The binder covers a patch of strands and loops on the F-box/kelch-repeat protein SKIP4 of Arabidopsis thaliana. Aromatic and aliphatic side chains lie together on this surface, with charged groups among them, and the target's N-terminal segment comes close by. The binder is a nanobody (VHH), and residues are numbered sequentially along each chain, not by an antibody scheme.

Target sequence: MACIVEDPQRAGQSNETQIALISGVPDDISKSCLARVPREYHMAMKCVSRRWRDFVCSDEMCDYRNEFNLAESWIYALCRDISGGVFLHMLNPFSSRRSWKRINDYPYIPMREGMGFAVLGKRLFVLGGCGWLEDATDEIYCYDAAMNTWFDVVPPLSTKRCYFACETLDGKIIAIGGLGLNPNAKRTWDIYDPLTRTCKSCSDVNIVPEMEDSFVMDGRIYIRGGVGGSSTAVYSASSGIWERMDDDMASGWRGPAVVVAGDLYVLDQTFGAKLTMWCKDTRMWIHIGKLSQLVMKQPCRLVSIGNSIFVIGKDCSTVVIDVENVRKNKMNGVMVCSSIPKTWDDDIDVISCKSVAI

Starting nanobody: QVQLQESGGGLVQPGGSLRLSCAASGFTFSNHEMSWVRQAPGEGREWVSAISGSGGSTYYADSVKGRFTIARDNVKNTLYLLMDSLKSDDTAVYYCAHLTHNNGYMYMFDIWGQGTQVTVSS

Predicted starting complex, target first:
């Protein structure tokens, strides 16, 4: 890739000294005011002027909102319909009327399975996968949640992959292992750094070839794979070393997982849908509550915002669980639930869910 | 109505040369940074080259640096790509497009041409 000599923000930040953001107000004060506007209004702010659009979409605004604890997390679901079409739904969980909305700006993601889904900053990445008649791909699609549009050109992975673990850790996307028609993905992992346009490939004999699920906790990527989820592994980013997962922890990982404030929660789907929490101190799984199969048809995915766990099932039907009391008391399993209606689109499977804070 | 129309593609032997053109209309061409983007069969899109509105700054992907030359004629509202020392890997549909955003390696465009086919084969 040729290094563009000019600032990467050239289209978005040129000529800032020519026109004030707000007439009669120094730009630093104007930016402080604009950065405090709730995210639901950011689309309208983009229509005020080119300078407002550039600022609202900028890394500077995102950084300011994060620094001052103003960032708002919205949920994005990677979905597949009955025809095999792949698309995104979005939820603003802070809206007074919470509903899923389909993102149609880039509806042509090829029909694929085994794709990775990751978030880095204000951007969502859909990575790899394989088609019904095609080998695994190295293609990456990137949606910018601040600009509300897809990039047209995105550098690929160095290794074609499907059915792999895909997580963000330390500002990089890590794609681990994989199975399918591309044997080069087995026992390897890519470290994809979008800021430096680097993709490094590494190998280790301890990598499980087929990945079923993963989560990130305490600077580590936890992976469950193999036939029926029979194998587990842990990758430590700080050491670059593969570690063995705690046997007691592994035994309770029988469904999708999420981390809330350093505590691991799993929706155990072995005999119905029950939410459990790993207690590090006692090395035991604590039962929190059950979810009705009428409300939460599989497959289900978990994402957290603050002390809330969003359980997202078929057709994006969603249950919101407040785990604040459990975290504070640890052994008192009082669970508070609310629900968000399913989408109008019928027969949608949720492949993966992530949150993006802007 | 804003339009971009590419031409000049064709079949060429390895080591050969081609000159692509892109006629622009419906906007103030000289105000806009323009790019060439290519897409090989079954592959993703690849940014090839860009040129500033004035033509004073040019940029190239490593894969084409030293072999391709981007140019523009702001009187004729035309963008050019002069391709020398062509390789089989250069076989693709070539698009001219107006660049709206980039971060050095990911690119967004709002206006695209229909594309012109370049095939490099013996």

All structures here are computed, and each outcome comes from comparing predicted interfaces, with nothing measured.

In the starting model, the nanobody's CDR3 makes most of the contacts. Its Met106 lies against target Arg123, Phe125, Cys142, Phe151 and Val154, while its His101 and Met108 both meet target Met147 and Phe151. The backbone of binder Tyr107 pairs with that of target Asp152 and Val153, and framework Arg45 forms a salt bridge with the same aspartate. Each mutant is made from, and compared with, the best design so far, called the template.

H98D, at the base of the binder's CDR3, gives a far poorer predicted binder. His98 has no stable contact with the target, yet with aspartate in its place the nanobody can no longer be positioned with confidence. No direct contact accounts for this, though a negative charge here may disturb the way the loop is held.

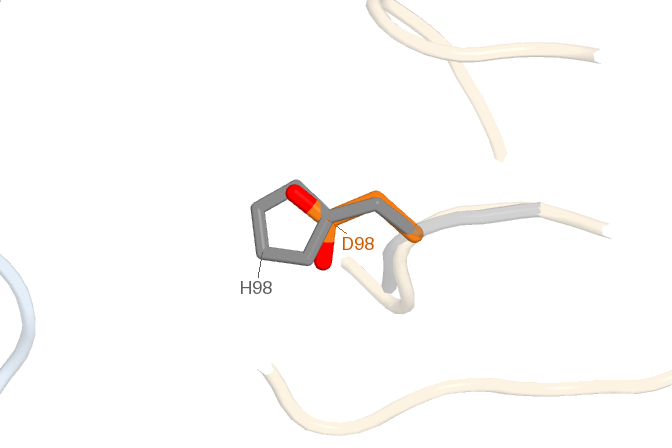
H98D, with the old binder laid onto the new pose and no target residue near enough to draw; close-ups show the old side chain in gray, the new one in orange and any target residues in blue. These views use one predicted model apiece and draw its polar contacts as dashes; a bond that most other predictions lack is treated as absent in the text.

H98R, at the same position, is predicted to strengthen binding. Arginine makes no lasting contact with the target either, but the pose shifts: framework Val37 now rests on target Val153, and binder Tyr105 gives up a hydrogen bond to the backbone of target Pro194. The benefit seems indirect, perhaps because a long, positive side chain supports the loop in a way that histidine and aspartate do not. This mutant becomes the template.

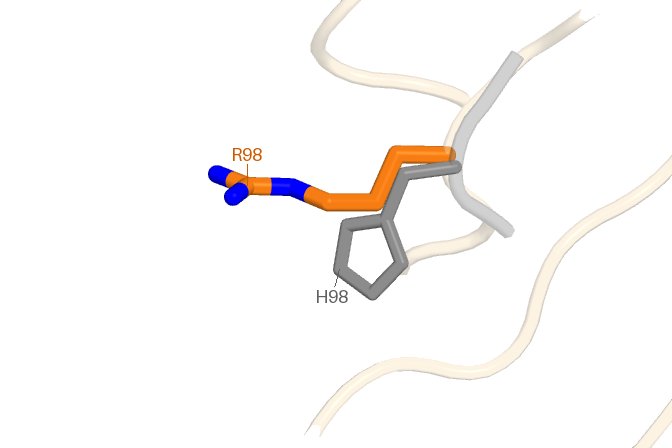
H98R, with no target residue close enough to be shown.

With N102A in CDR3, the modelled interaction stays about as strong as before. Asn102 has no steady partner on the target, and alanine only grazes target Asp7 and Arg10. As the pose adjusts, binder Glu33 and Leu99 meet target Arg10, the glutamate through a salt bridge, while binder Phe109 stops packing against target Asp152. These changes may offset one another, and the template is kept.

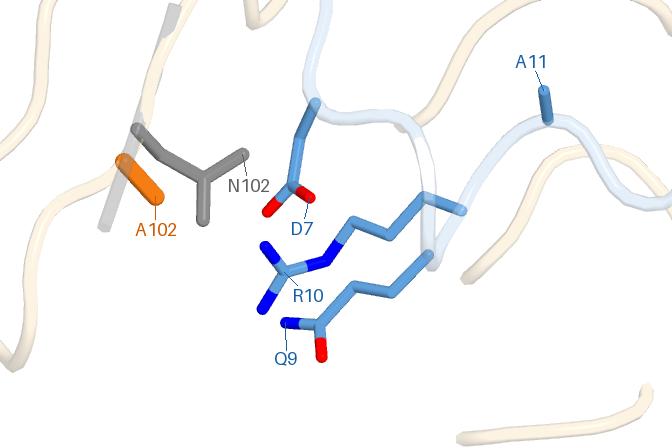
N102A beside target Asp7, Gln9, Arg10 and Ala11.

Y107F removes a hydroxyl from CDR3 and leaves predicted binding essentially unchanged. Phenylalanine keeps the backbone hydrogen bonds to target Asp152 and Val153, as well as the packing on Val153, so the hydroxyl appears dispensable. In a shifted pose the ring also reaches target Val5, binder Trp47 meets target Ile4 and Val5, and binder Glu33 meets target Pro8. These additions bring no evident gain, and Tyr107 stays.

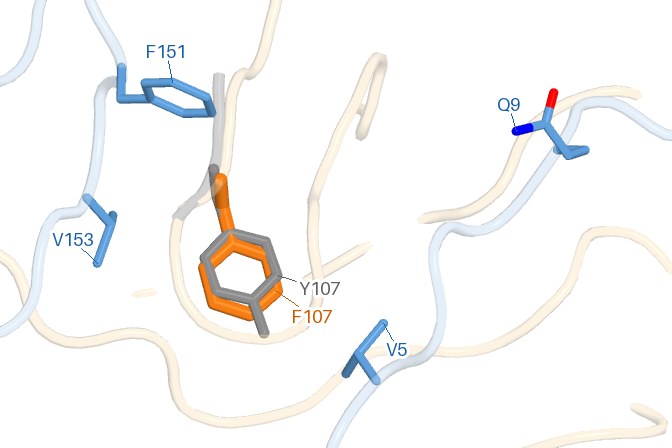
Y107F with target Val5, Gln9, Phe151 and Val153.

The calculation neither favors nor disfavors N102M. Unlike asparagine, the longer, nonpolar methionine lies against target Pro8, Arg10 and Ala11. The pose moves, giving binder Glu33 a salt bridge to target Arg10 and letting binder Asp62 touch target Ile4 and hydrogen-bond to its backbone. As with alanine, binder Phe109 loses its packing on target Asp152, which suggests another even trade. The mutation is not carried forward.

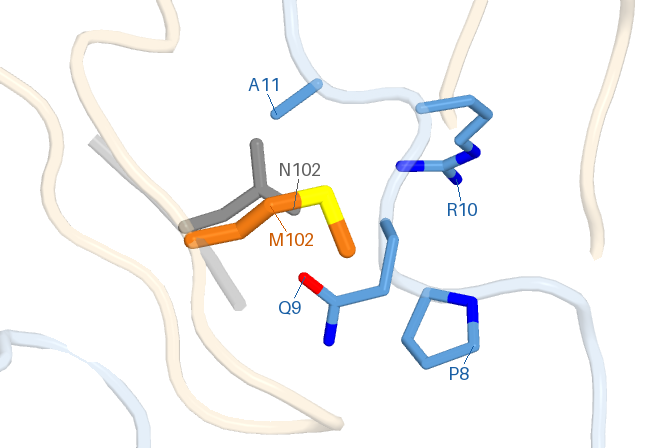
N102M next to target Pro8, Gln9, Arg10 and Ala11.

N102K makes the modelled interaction slightly stronger. Lysine, like the asparagine it replaces, forms no persistent contact with the target. The pose shifts, however, and the neighbouring binder residue Asn103 now hydrogen-bonds to target Arg123 and packs against both Arg123 and Phe151. The small gain may come through this neighbour, since the alanine and methionine mutants do not gain these contacts. The template is now H98R+N102K.

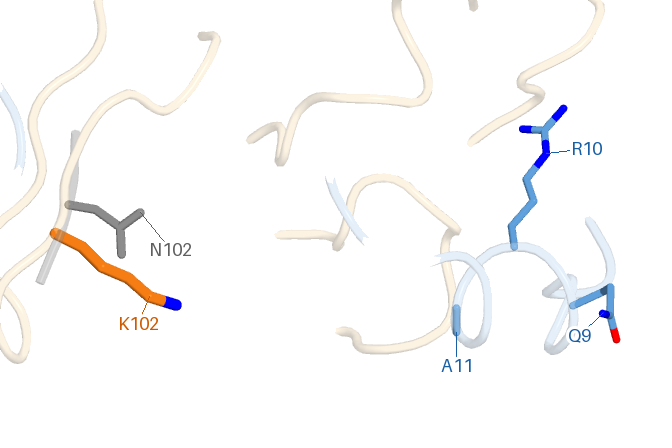
N102K shown with target Gln9, Arg10 and Ala11.

F109I, toward the end of CDR3, is strongly disfavored by the calculation. In the template, Phe109 hydrogen-bonds through its backbone to target Asp152, whereas the mutant has no reliable binding pose. Isoleucine could in principle make the same bond, so the ring's role may be to hold the backbone in position, a job for which a smaller, beta-branched side chain could be the wrong shape. Phe109 is retained.

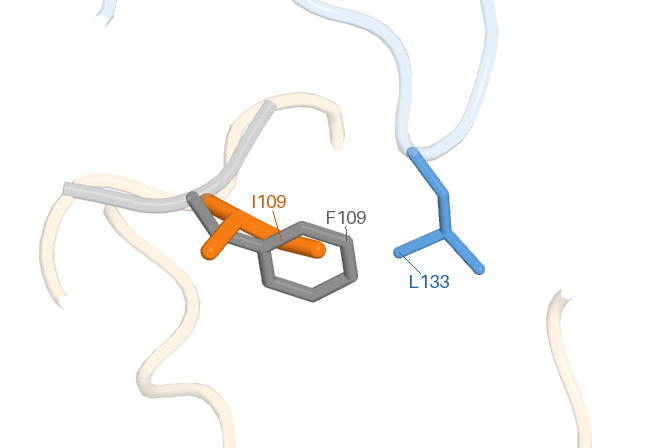
F109I, with the old binder laid onto the new pose and target Leu133 drawn.

H101F, also in CDR3, is predicted to weaken binding greatly. His101 sits against target Met147 and Phe151, nonpolar partners that might seem to suit phenylalanine, but the model finds no convincing placement for the mutant. The site may need the smaller ring of histidine or its polar nitrogens, and this one mutation cannot tell the two apart. The template keeps His101.

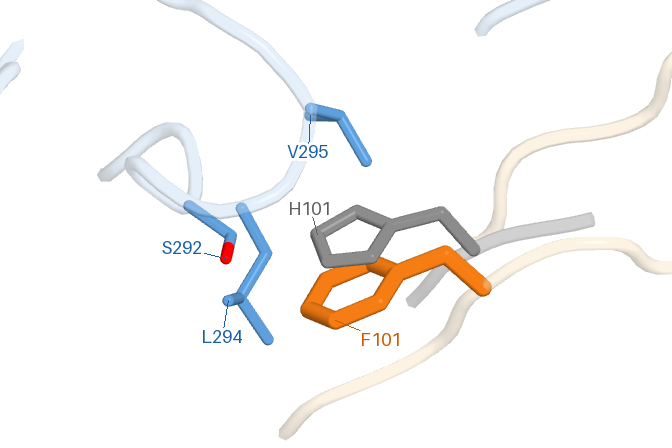
H101F, with the old binder superimposed on the new pose, alongside target Ser292, Leu294 and Val295.

R98H restores the starting residue at the base of CDR3, and the modelled interaction gets much weaker. Although Arg98 has no steady hold on the target, the pose becomes uncertain without it. This mutant differs from the start only by N102K, so the lysine apparently cannot stand in for the arginine. The result fits an indirect, loop-supporting role for Arg98, which remains in the template.

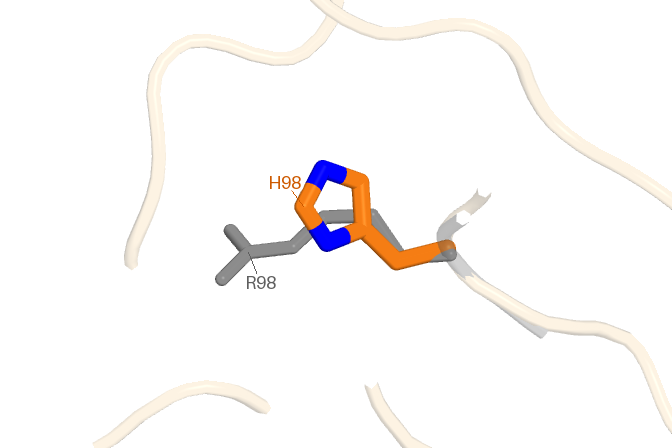
R98H, with the old binder laid onto the new pose and no target residue within drawing range.

F109Y adds a hydroxyl to the binder's ring and yields a much poorer predicted binder. Where Phe109 offers a backbone hydrogen bond to target Asp152, the tyrosine mutant has no dependable pose from which to read contacts. Taken with the isoleucine result, this suggests that neither hydrophobicity nor aromaticity is enough, and that the position needs the particular shape and nonpolar tip of phenylalanine. The template is unchanged.

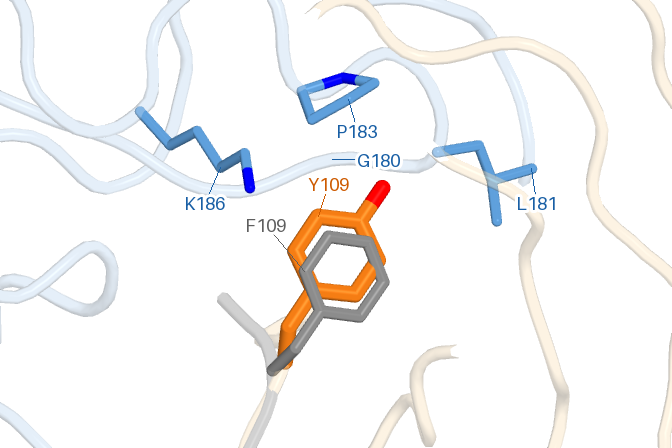
F109Y, with the old binder overlaid on the new pose, near target Gly180, Leu181, Pro183 and Lys186.

N103F in CDR3 is favored by the calculation. Asn103 packs against target Arg123 and Phe151 and hydrogen-bonds to the arginine. Phenylalanine gives up that bond, keeps both packing partners and, with a shift in pose, also reaches target Leu195. A broad ring can lie along an arginine side chain while covering aromatic and aliphatic neighbours, which probably more than repays the lost bond. The template becomes H98R+N102K+N103F.

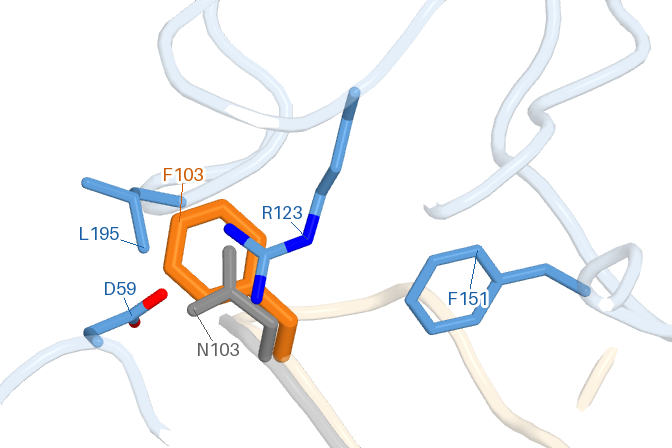
N103F among target Asp59, Arg123, Phe151 and Leu195.

Predicted binding weakens with the CDR3 mutation T100I. Thr100 has no regular contact with the target, while isoleucine packs against target Val5. Binder Asn31 also gains a backbone pairing with target Asp7, plus a hydrogen bond and packing with target Gln9. The added contacts do not explain the decline, though the loop itself may prefer the smaller, polar threonine, which is kept.

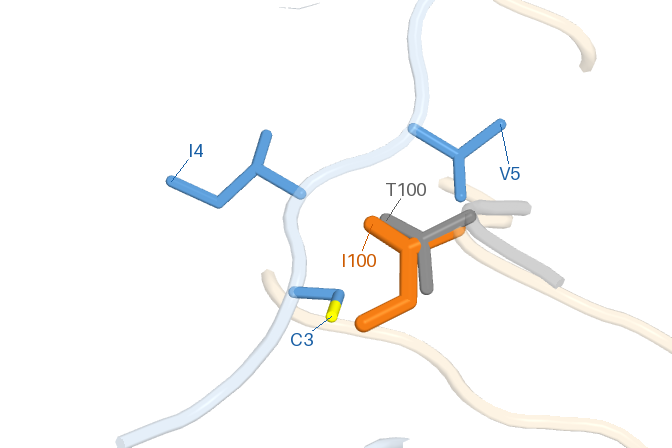
T100I with target Cys3, Ile4 and Val5.

Y105F makes no appreciable difference to predicted binding. At this CDR3 position either ring lies against target Pro155, Leu195, Thr196 and Arg197, and the backbone pairs with that of target Pro194, so the hydroxyl seems to add little. In the shifted pose, binder Ser30 picks up hydrogen bonds to target Arg10 and Gln13, while binder Met108 loses touch with target Trp150. The template retains Tyr105.

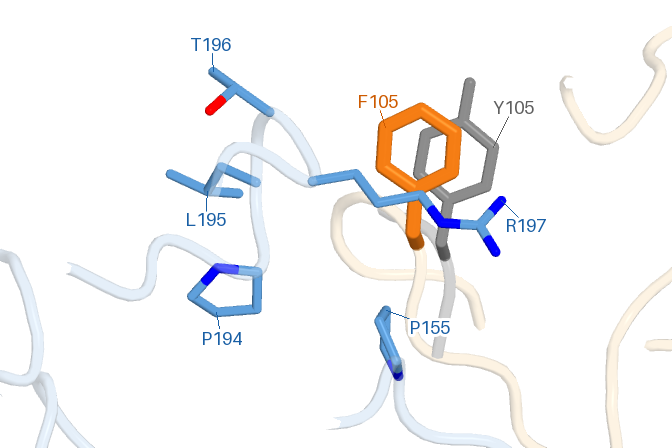
Y105F against target Pro155, Pro194, Leu195, Thr196 and Arg197.

E33Y, in the binder's CDR1, is a poorer predicted binder than the template. Glu33 forms a salt bridge with target Arg10 in the starting model but has no stable partner in the current template, and tyrosine merely brushes target Cys3 and Ile4. The pose changes, adding backbone hydrogen bonds from binder Asn31 to target Glu6 and from binder Gly44 to target Glu139, with binder His32 resting on target Val5. These contacts leave the loss unexplained, and the mutation is set aside.

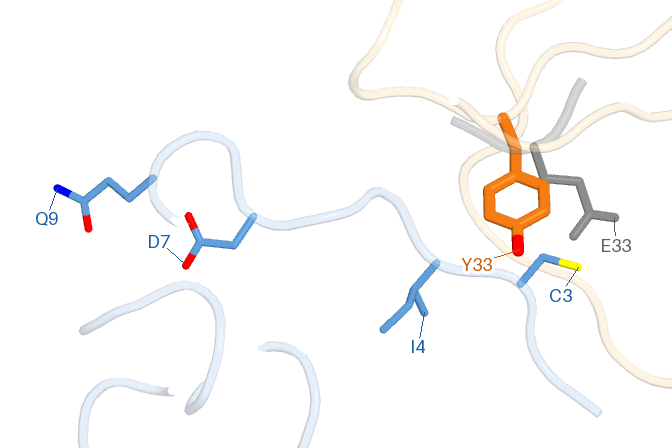
E33Y near target Cys3, Ile4, Asp7 and Gln9.

The best design of the series is H98R+N102K+N103F, a far better predicted binder than the start, with a confidently modelled interface.

Final nanobody: QVQLQESGGGLVQPGGSLRLSCAASGFTFSNHEMSWVRQAPGEGREWVSAISGSGGSTYYADSVKGRFTIARDNVKNTLYLLMDSLKSDDTAVYYCARLTHKFGYMYMFDIWGQGTQVTVSS

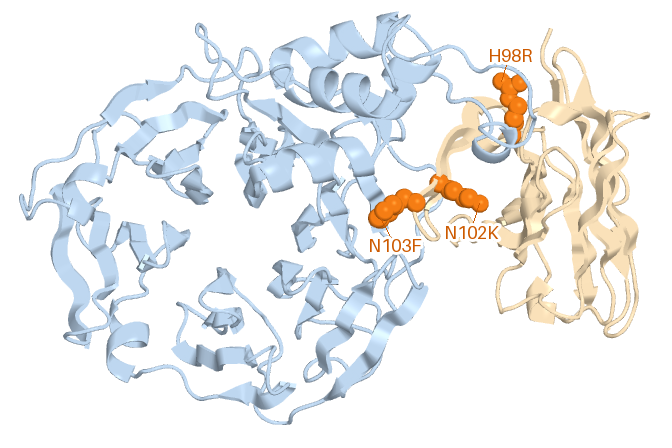
The whole final complex, with the target in pale blue, the binder in pale orange and the side chains that differ from the start as orange spheres.

On this surface of SKIP4, the predictions favor a CDR3 that covers the hydrophobic patch around target Phe151 and pairs its backbone with target Asp152 and Val153. Binder His101, Phe103, Met106 and Met108 all meet that phenylalanine, binder Tyr107 and Phe109 supply the backbone hydrogen bonds, and binder Tyr105 covers the target from Pro194 to Arg197. Framework Val37, Arg45 and Trp112 complete the contacts around target Asp152 and Val153, although these three and the two methionines are untested by mutation.

Among the binder side chains compared, the calculation prefers arginine at 98, threonine at 100, histidine at 101 and phenylalanine at both 103 and 109, with a slight preference for lysine at 102. Positions 105 and 107 each accept tyrosine or phenylalanine. The predictions argue strongly against aspartate or histidine at 98, phenylalanine at 101 and isoleucine or tyrosine at 109, and also against isoleucine at 100 and tyrosine at 33. They give little reason to pursue the target's N-terminal segment, since the mutants that add contacts there leave predicted binding unchanged or weaker.